# Designing a minibinder against a STAS/SEC14 domain surface

A phenylalanine stands out on this site, at one end of a helical stretch rich in hydrophobic side chains and next to a loop. The target is a STAS/SEC14 domain-containing protein from an Anaerolineae bacterium, possibly just one domain of it.

Target sequence: MPYNLKWGNDEQTLLYLTLEGALSWEQLYESMQGMKDWADSVSHPIVTITDVTRADKLPLSNVLKLKPAFAIKSENTRLAIIVGMPSFQQTMVNLFMSLYKQLAGEVPVAFVETIEKAEALAARELVK

The starting minibinder has 63 residues: MSKKSEDAKNKEFERYLERLLKEIRRIFKRGRISIDDALELMEDIAELYDEEEEEERRRRRRQ

In silico complex, binder last:
């Protein structure tokens, strides 16, 4: 499996998605649906950390395949943190979020360079 | 053109495409274009980005 989901703590408030190697667009969509399913299994707020530092690049020319991904969200996700995404891809994500704000709702997204920064940010968010 | 000069030119092109994405976001938020128009422009920019990345990959394989 080119992706892995796990809870980062016993309280199930921190959800990790790690992408590694080559993923198809279908596998990316599957991973996001999986993240939603895990988030929906609990009723309290969570923070997600998605680490893409070791994922191979997907062609961006099929950007319309991102539409279903932005419809896949959990109501209890307080913050989605993405680790290791290059600047151009970050800008693509921000544009998509602006275009689909009414459909996807507003889940705050933060981009950080390291897993350590992501965990520090998640810890701050979870004590609110 | 030297390898370093081509790399600098390619990075400048990527920054230009990124600026275009930011401008599309701005004019969409102002109501100047539809969501469908914004998606089409975004897709065109993504294609240009992918084409540049593929050319860079071909160039590296030949060296």
């Amino acid at each position: 499996m080119p992706y892995n989901l796990k809870w980062g703590n016993d309280e199930q408030t921190l959800l990790y998605l790690t992408l590694e190697g080559a993923l198809s667009w279908e596998q990316l969509y599957e991973s996001m649906q999986g993240m939603k399913d895990w988030a929906d299994s609990v009723s309290h707020p969570i923070v997600t950390i998605t680490d893409v530092t070791r994922a191979d690049k997907l062609p961006l020319s099929n950007v319309l395949k991102l539409k279903p991904a932005f419809a896949i969200k959990s109501e209890n996700t307080r913050l989605a943190i993405i680790v290791g995404m290059p600047s151009f891809q970050q800008t693509m994500v921000n544009l998509f979020m602006s275009l689909y704000k009414q459909l996807a709702g507003e889940v705050p997204v933060a981009f950080v360079e390291t897993i350590e920064k992501a965990e520090a940010l998640a810890a701050r968010e979870l004590v609110k | 053109m030297s390898k370093k000069s081509e790399d600098a030119k390619n990075k400048e092109f990527e920054r230009y495409l990124e600026r275009l994405l930011k401008e599309i976001r701005r004019i969409f938020k102002r109501g100047r274009i539809s969501i469908d128009d914004a998606l089409e422009l975004m897709e065109d920019i993504a294609e240009l980005y992918d084409e540049e990345e593929e050319e860079e990959r071909r160039r590296r394989r030949r060296q």

All structures and outcomes here are computed, and none has been checked by experiment.

Binder helix 1 lays Leu17, Leu21, Ile24 and Phe28 along the target's Phe88, Thr91, Met92, Leu95 and Leu99. Helix 2 shares that strip and reaches target residues Lys57 to Leu64, which include the loop. All mutations are in the binder, and each mutant is made from and compared with the current lead, the best design so far.

## The hydrophobic strip and the neighboring loop

Following Leu21→Ile, the binder is predicted to bind more weakly. Leucine touches target Phe88, Thr91, Met92 and Leu95, while isoleucine keeps only Met92 and Leu95. Binder Glu18 also loses its hydrogen bonds to target Ser87 and Thr91. The side chains are equal in size, so branching next to the backbone probably fits less well.

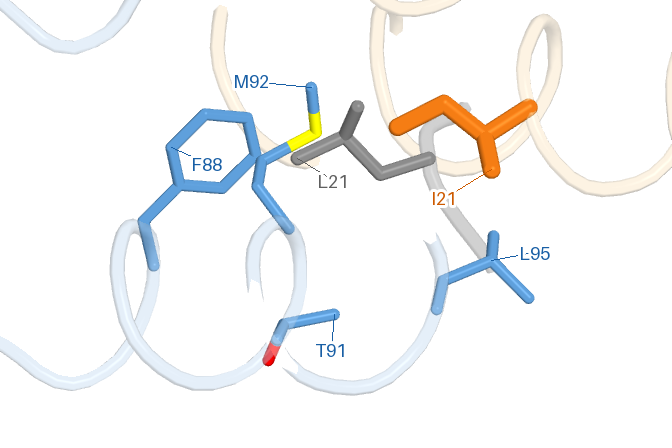
Leu21→Ile, with the old side chain in gray, the new one in orange, and target Phe88, Thr91, Met92 and Leu95 in blue. Only one of the repeated predictions is pictured each time, with dashes for its possible hydrogen bonds; the description keeps to bonds found in a majority of the models.

For Ala46→Val, the computed call is better. Alanine reaches only target Leu60, whereas valine also meets Ser61, Leu64, Phe88 and Met92. Its extra methyl groups seem to fill space between the target's loop and helix, outweighing the contacts that binder Tyr49 and Asp50 lose with Leu60. This mutant becomes the current lead.

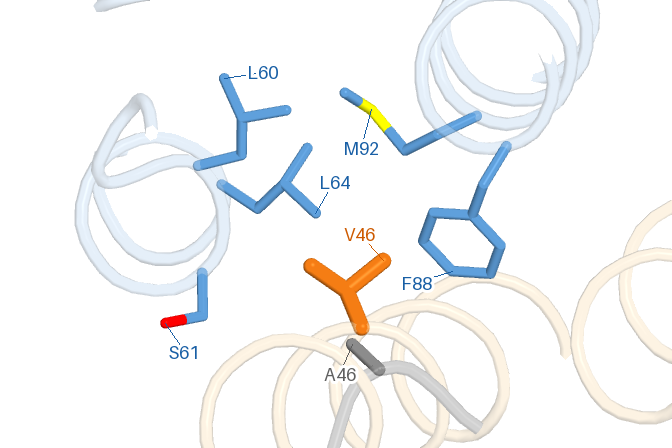
Ala46→Val among target Leu60, Ser61, Leu64, Phe88 and Met92.

With Phe13→Arg, Ile45→Val and Tyr49→His in place, the target is predicted to be engaged about as well as by the current lead. Position 13 has no steady target contact either way, and the smaller residues at 45 and 49 still rest against target Phe88, which may be why little changes. The mutant is set aside.

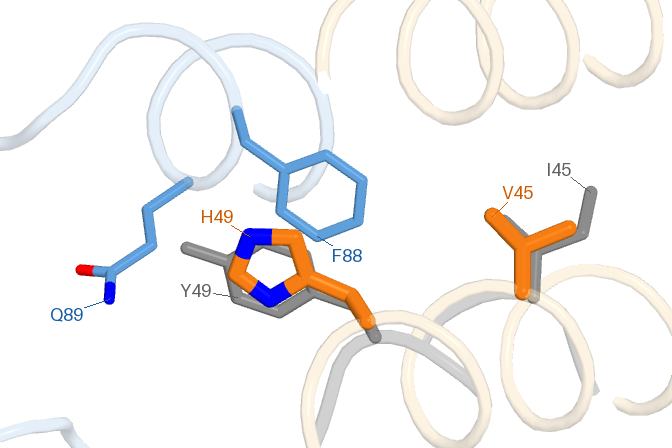
Tyr49→His and Ile45→Val beside target Phe88 and Gln89.

Following Arg25→Lys, Glu43→Gln and Val46→Ala, predicted binding is weaker. Lys25 preserves the hydrogen bond to target Ser98, and Gln43 adds one to the backbone of target Ser61. Ala46, however, gives up target Leu64, Phe88 and Met92. That reversal of the earlier gain is the likeliest cause, though this mutant does not isolate it.

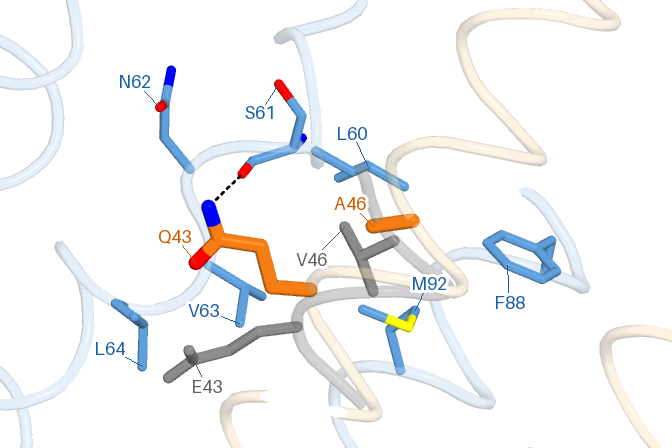
Val46→Ala and Glu43→Gln with target Leu60 through Leu64, Phe88 and Met92.

## The middle of helix 2 and the rim around target Phe88

For Glu14→Asp, Lys22→Leu and Met42→His, the prediction is far worse. In the current lead, Glu14 grazes target Phe88, Lys22 lies against Thr91, and Met42 sits among Leu64, Leu95, Phe96 and Leu99. The mutant cannot be placed reliably, so its contacts are unknown. A polar ring may be a poor match for the greasy surroundings of position 42.

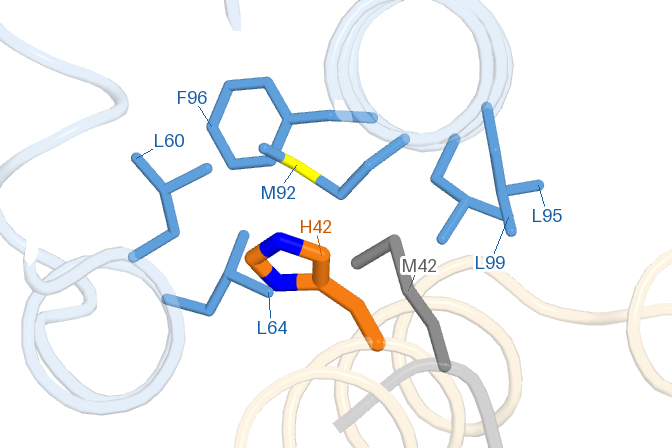
Met42→His laid onto the earlier design's pose, near target Leu64, Leu95, Phe96 and Leu99.

With Leu17→Ile, Glu43→Arg and Ile45→Thr in place, modelled engagement is far poorer, and no dependable pose emerges. Leu17 and Ile45 both touch target Phe88 in the current lead, while Glu43 only brushes target Leu64. Reshaping the ring's neighbors, making one polar, or reversing the charge at 43 could each contribute.

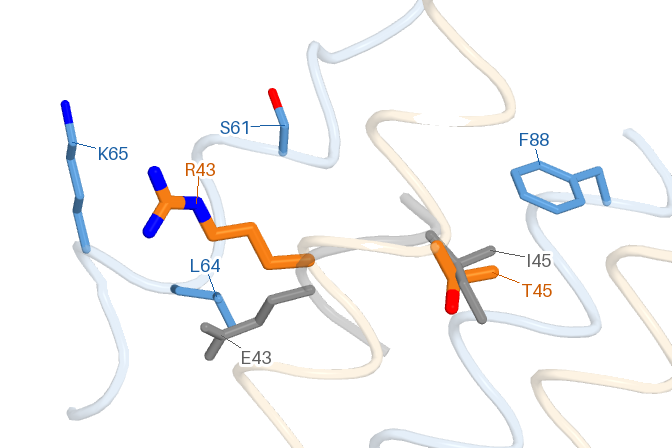
Glu43→Arg and Ile45→Thr with target Ser61, Leu64, Lys65 and Phe88.

Following Lys22→Arg, Ile45→Val and Tyr49→His, the binder is expected to bind more strongly. Val45 and His49 stay on target Phe88, binder Glu14 joins them, and Asp50 regains its hydrogen bond to the backbone of target Leu60. The earlier mutant with Val45 and His49 was neutral, so the difference lies in adding Arg22, keeping Phe13, or both. The contacts do not explain it, since Arg22 touches target Thr91 less than lysine does. All three mutations are carried forward.

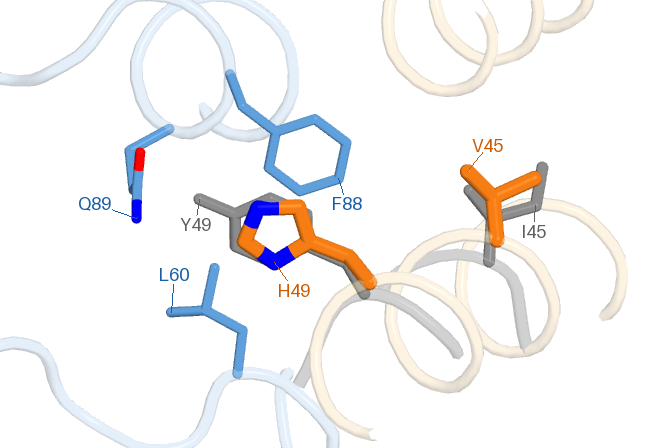
Tyr49→His and Ile45→Val near target Leu60, Phe88 and Gln89.

For Asp37→Glu, Met42→Ala and Glu43→Gln, the computed verdict is better. Position 37 has no steady target contact before or after. Ala42 only skims target Val63, Leu95 and Phe96, where methionine packs properly, while Gln43 adds hydrogen bonds to the backbone of target Ser61 and Val63.

Unlike glutamate, glutamine can donate hydrogen bonds to backbone carbonyls, and a small residue at 42 may let the helix settle differently. Neither earns sole credit, especially as Gln43 also appears in an earlier losing mutant. This combination becomes the current lead.

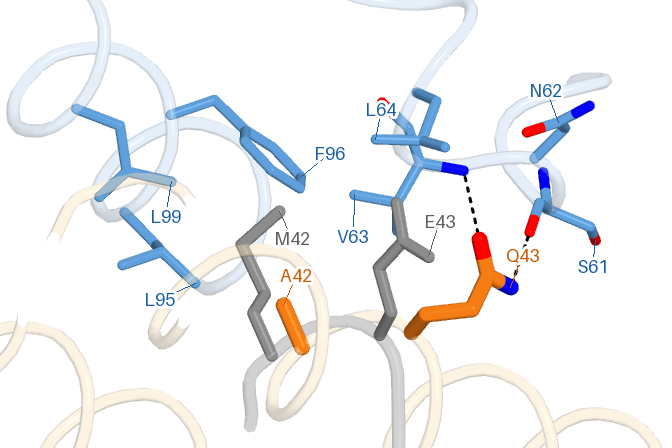
Met42→Ala and Glu43→Gln with target Ser61 through Leu64, Leu95, Phe96 and Leu99.

## Outer positions and the patch around target Leu99

With Glu40→Asp, Glu54→Ala and Arg61→Ala in place, predicted engagement is far worse than for the current lead. None of these binder positions steadily touches the target in either form. Even so, Ile24 loses target Leu95, and Arg25 and Asp50 lose their hydrogen bonds to target Ser98 and Ser61. The cause is presumably indirect, perhaps altered charge or aspartate's lower helix propensity.

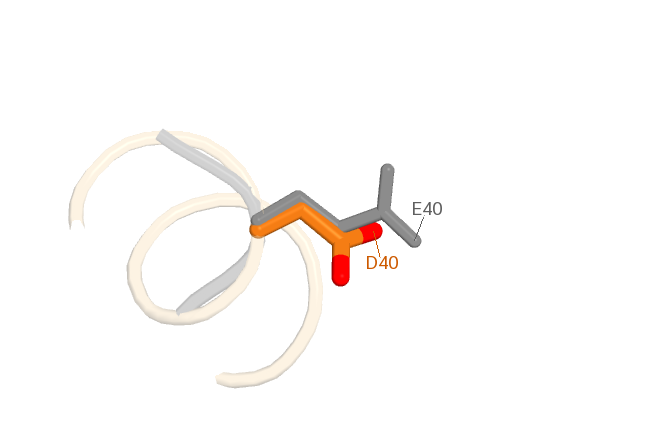
Glu40→Asp, with no target residue close enough to be drawn.

Following Arg22→Asn, Arg25→Gln and Leu39→Met, modelled binding weakens. Position 22 still just grazes target Thr91, and Gln25 keeps both target Leu95 and the hydrogen bond to Ser98. Met39 retains leucine's partners and adds target Tyr100. These contacts do not account for the decline, although removing positive charge might matter.

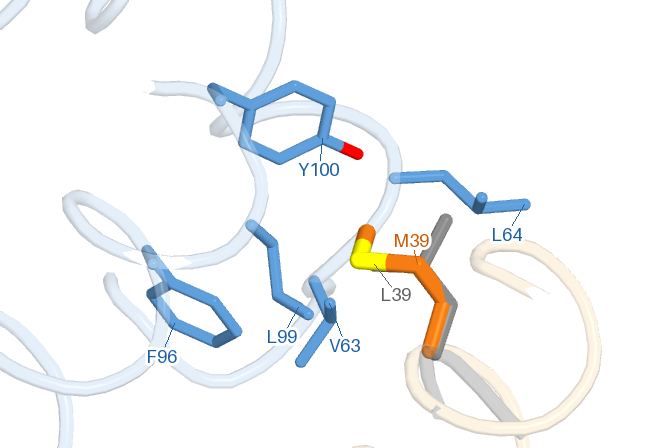
Leu39→Met among target Val63, Leu64, Phe96, Leu99 and Tyr100.

## The target backbone at Ser61 and Val63

For Leu17→Phe, Ile24→Val and Gln43→Glu, the predicted result is far worse, with no trustworthy placement on the target. In the current lead, Leu17 touches target Phe88, Ile24 touches Leu95, and Gln43 bonds to the target backbone. Glutamate removes the amide donor, while the other mutations add bulk at one hydrophobic contact and trim it at another. Their effects cannot be separated.

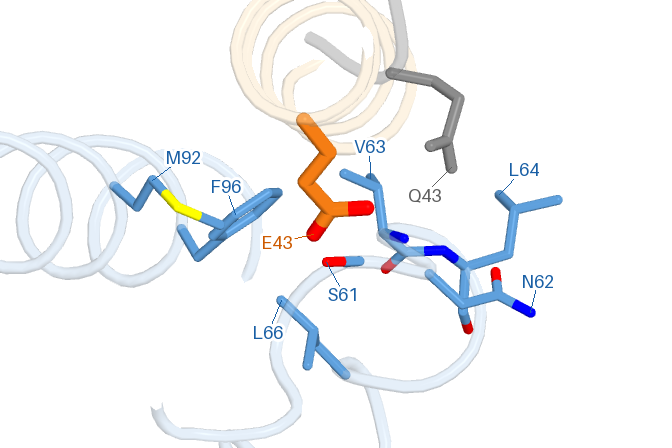
Gln43→Glu laid onto the earlier design's pose, beside target Ser61, Asn62, Val63 and Leu64.

With Leu17→Phe, Ala38→Ser and Gln43→Ala in place, the target is expected to be held far less well. The pose shifts, and Phe17 meets target Met92 and Leu95 instead of Phe88. Ser38 only brushes target Leu99 and Leu103, and Ala43 trades the backbone hydrogen bonds for contact with target Lys65. Binder Glu18 loses its bonds to target Ser87 and Phe88 too. A bulkier residue at 17 and a missing anchor at 43 could both encourage this slip.

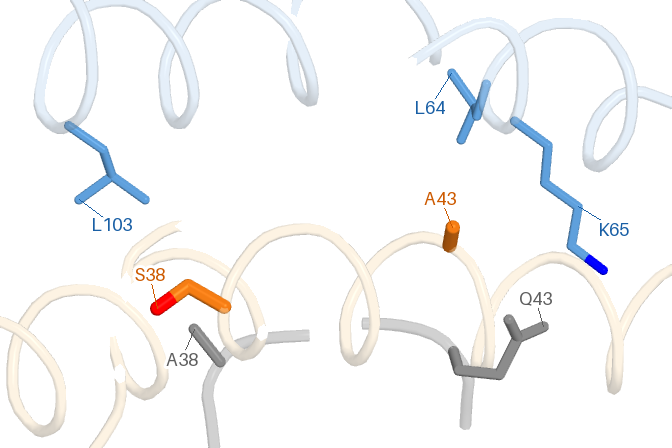
Gln43→Ala and Ala38→Ser, with the old binder laid onto the new pose, near target Leu64, Lys65 and Leu103.

## Packing along both binder helices

Following Leu21→Ile, Arg25→Gln and Ile35→Val, computed binding is weaker. This time Ile21 keeps leucine's partners and adds target Leu95, and Gln25 maintains the bond to target Ser98. The clearest local loss is at 35, where isoleucine rests on target Leu99 and Tyr100 but valine only skims Phe70, Leu99 and Gln102. Shorter reach may hurt, though Ile21 is also suspect given its result alone.

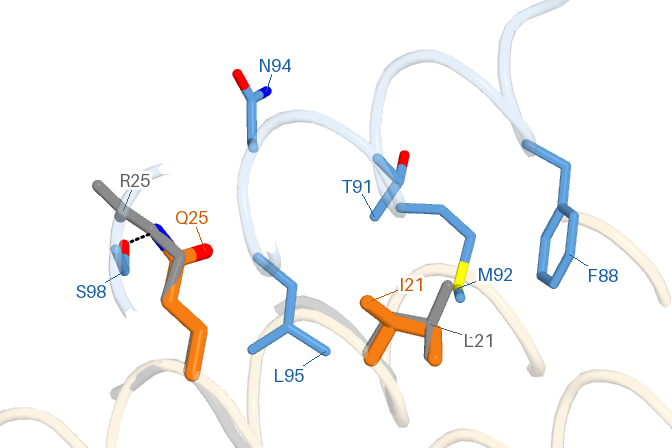
Leu21→Ile and Arg25→Gln along target Phe88, Thr91, Met92, Leu95 and Ser98.

For Val46→Ala alone, the computed call is far worse. Valine touches target Ser61, Val63, Phe88 and Met92, whereas alanine reaches only Leu60, and binder Gln43 stops packing against target Val63. With the substitution now isolated in both directions, there is good reason to infer that position 46 needs enough bulk to bridge the target's loop and helix.

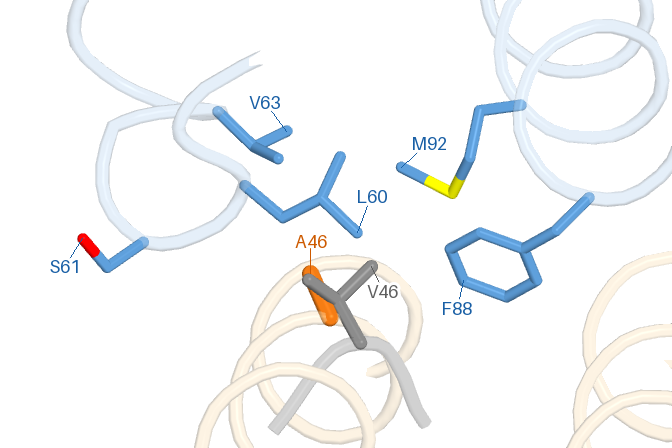
Val46→Ala with target Leu60, Ser61, Val63, Phe88 and Met92.

With Ile35→Trp, Leu39→Met and Gln43→Lys in place, predicted engagement falls far below the current lead's, and the pose is too uncertain to read. Tryptophan may crowd the spot that Ile35 occupies on target Leu99 and Tyr100. Methionine is more flexible than the leucine beside target Phe96, and lysine may not reproduce glutamine's backbone bonds.

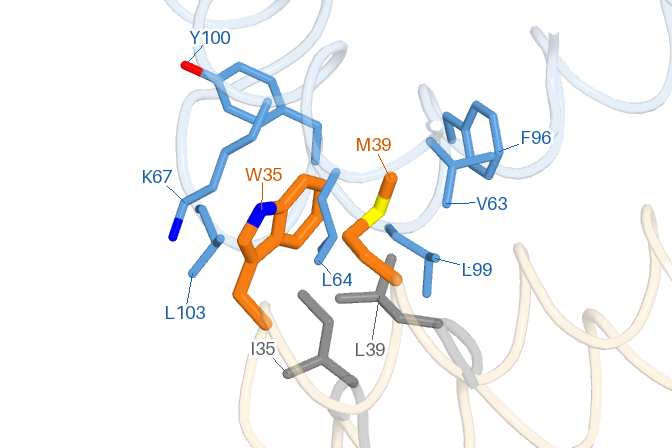
Leu39→Met and Ile35→Trp near target Val63, Leu64, Phe96, Leu99 and Tyr100.

Following Glu14→Gln, Leu21→Lys and Gln43→Ile, the binder is predicted to bind far more weakly, again without a reliable pose. Lysine puts a charge where Leu21 nestles against target Phe88, Thr91 and Met92, and isoleucine's side chain cannot hydrogen bond to the target backbone. Either seems more disruptive than the change at 14, beside Phe88, but none is tested alone.

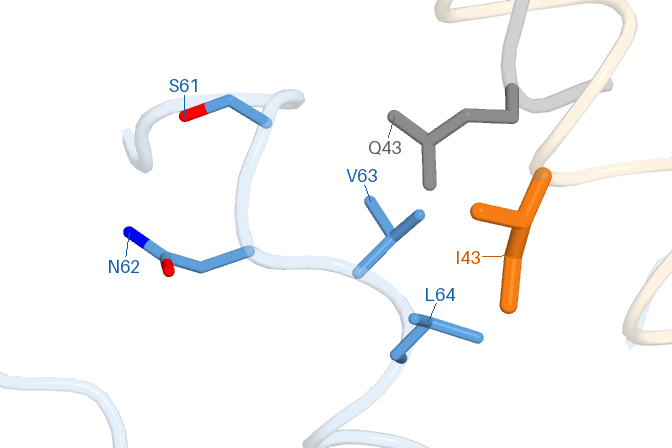
Gln43→Ile beside target Ser61, Asn62, Val63 and Leu64.

For Leu21→Val, Arg22→Ser and Val46→Ile, the modelled outcome is far worse. Val21 touches target Thr91 and Leu95 but loses Phe88 and Met92, and Ser22 gives up a faint contact with Thr91. Ile46 keeps valine's hydrophobic partners but loses target Ser61. Binder Glu18 also loses its hydrogen bonds, as it does with Leu21→Ile alone, which points toward position 21 without proving it.

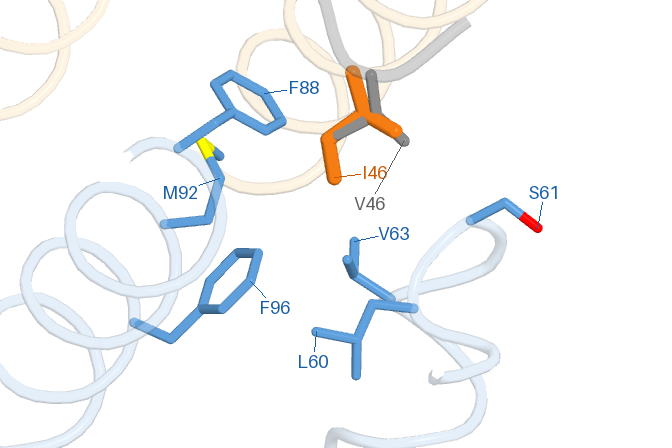
Val46→Ile among target Leu60, Ser61, Val63, Phe88, Met92 and Phe96.

## The whole interface

The best design overall carries Lys22→Arg, Asp37→Glu, Met42→Ala, Glu43→Gln, Ile45→Val, Ala46→Val and Tyr49→His. It is predicted to be far better than the start, and its interface is modelled with confidence.

Final sequence: MSKKSEDAKNKEFERYLERLLREIRRIFKRGRISIDEALELAQDVVELHDEEEEEERRRRRRQ

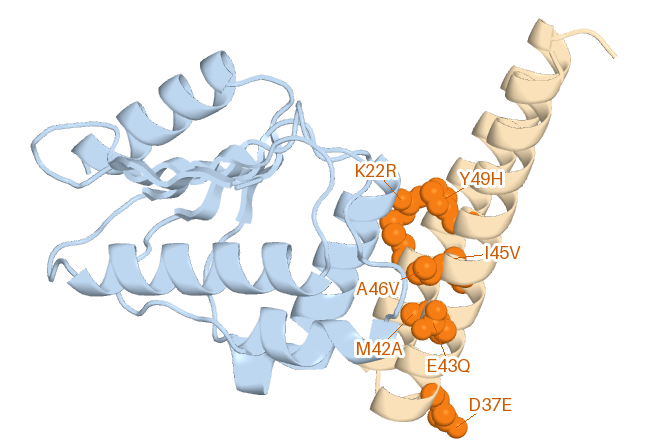
The final complex, with the target in pale blue, the binder in pale orange, and side chains that differ from the start as orange spheres.

The predictions favor a binder that surrounds target Phe88 and Met92 with closely fitting aliphatic side chains. The firmest evidence is for valine at binder position 46 and leucine at 21, with Leu17, Val45 and His49 also lining the ring. Farther along, the favored design covers target Leu95, Phe96, Leu99 and Tyr100 with the hydrophobic Ile24, Phe28, Ile35, Ala38 and Leu39.

Beside the loop, the predictions favor a neutral amide at 43 that bonds to the target backbone, alongside a small residue at 42, though that evidence comes from combined mutations. Polar residues hold the edges: binder Glu18 bonds to target Ser87, Arg25 to target Ser98, and Asp50 and Glu53 form salt bridges with target Lys57.

The clearest things to avoid are alanine at 46 and isoleucine at 21. More tentatively, avoid valine or lysine at 21, aromatic bulk at 17 or 35, histidine at 42, and replacing Gln43. Even positions that make no contact deserve care, since changing them can sharply weaken the predicted interface.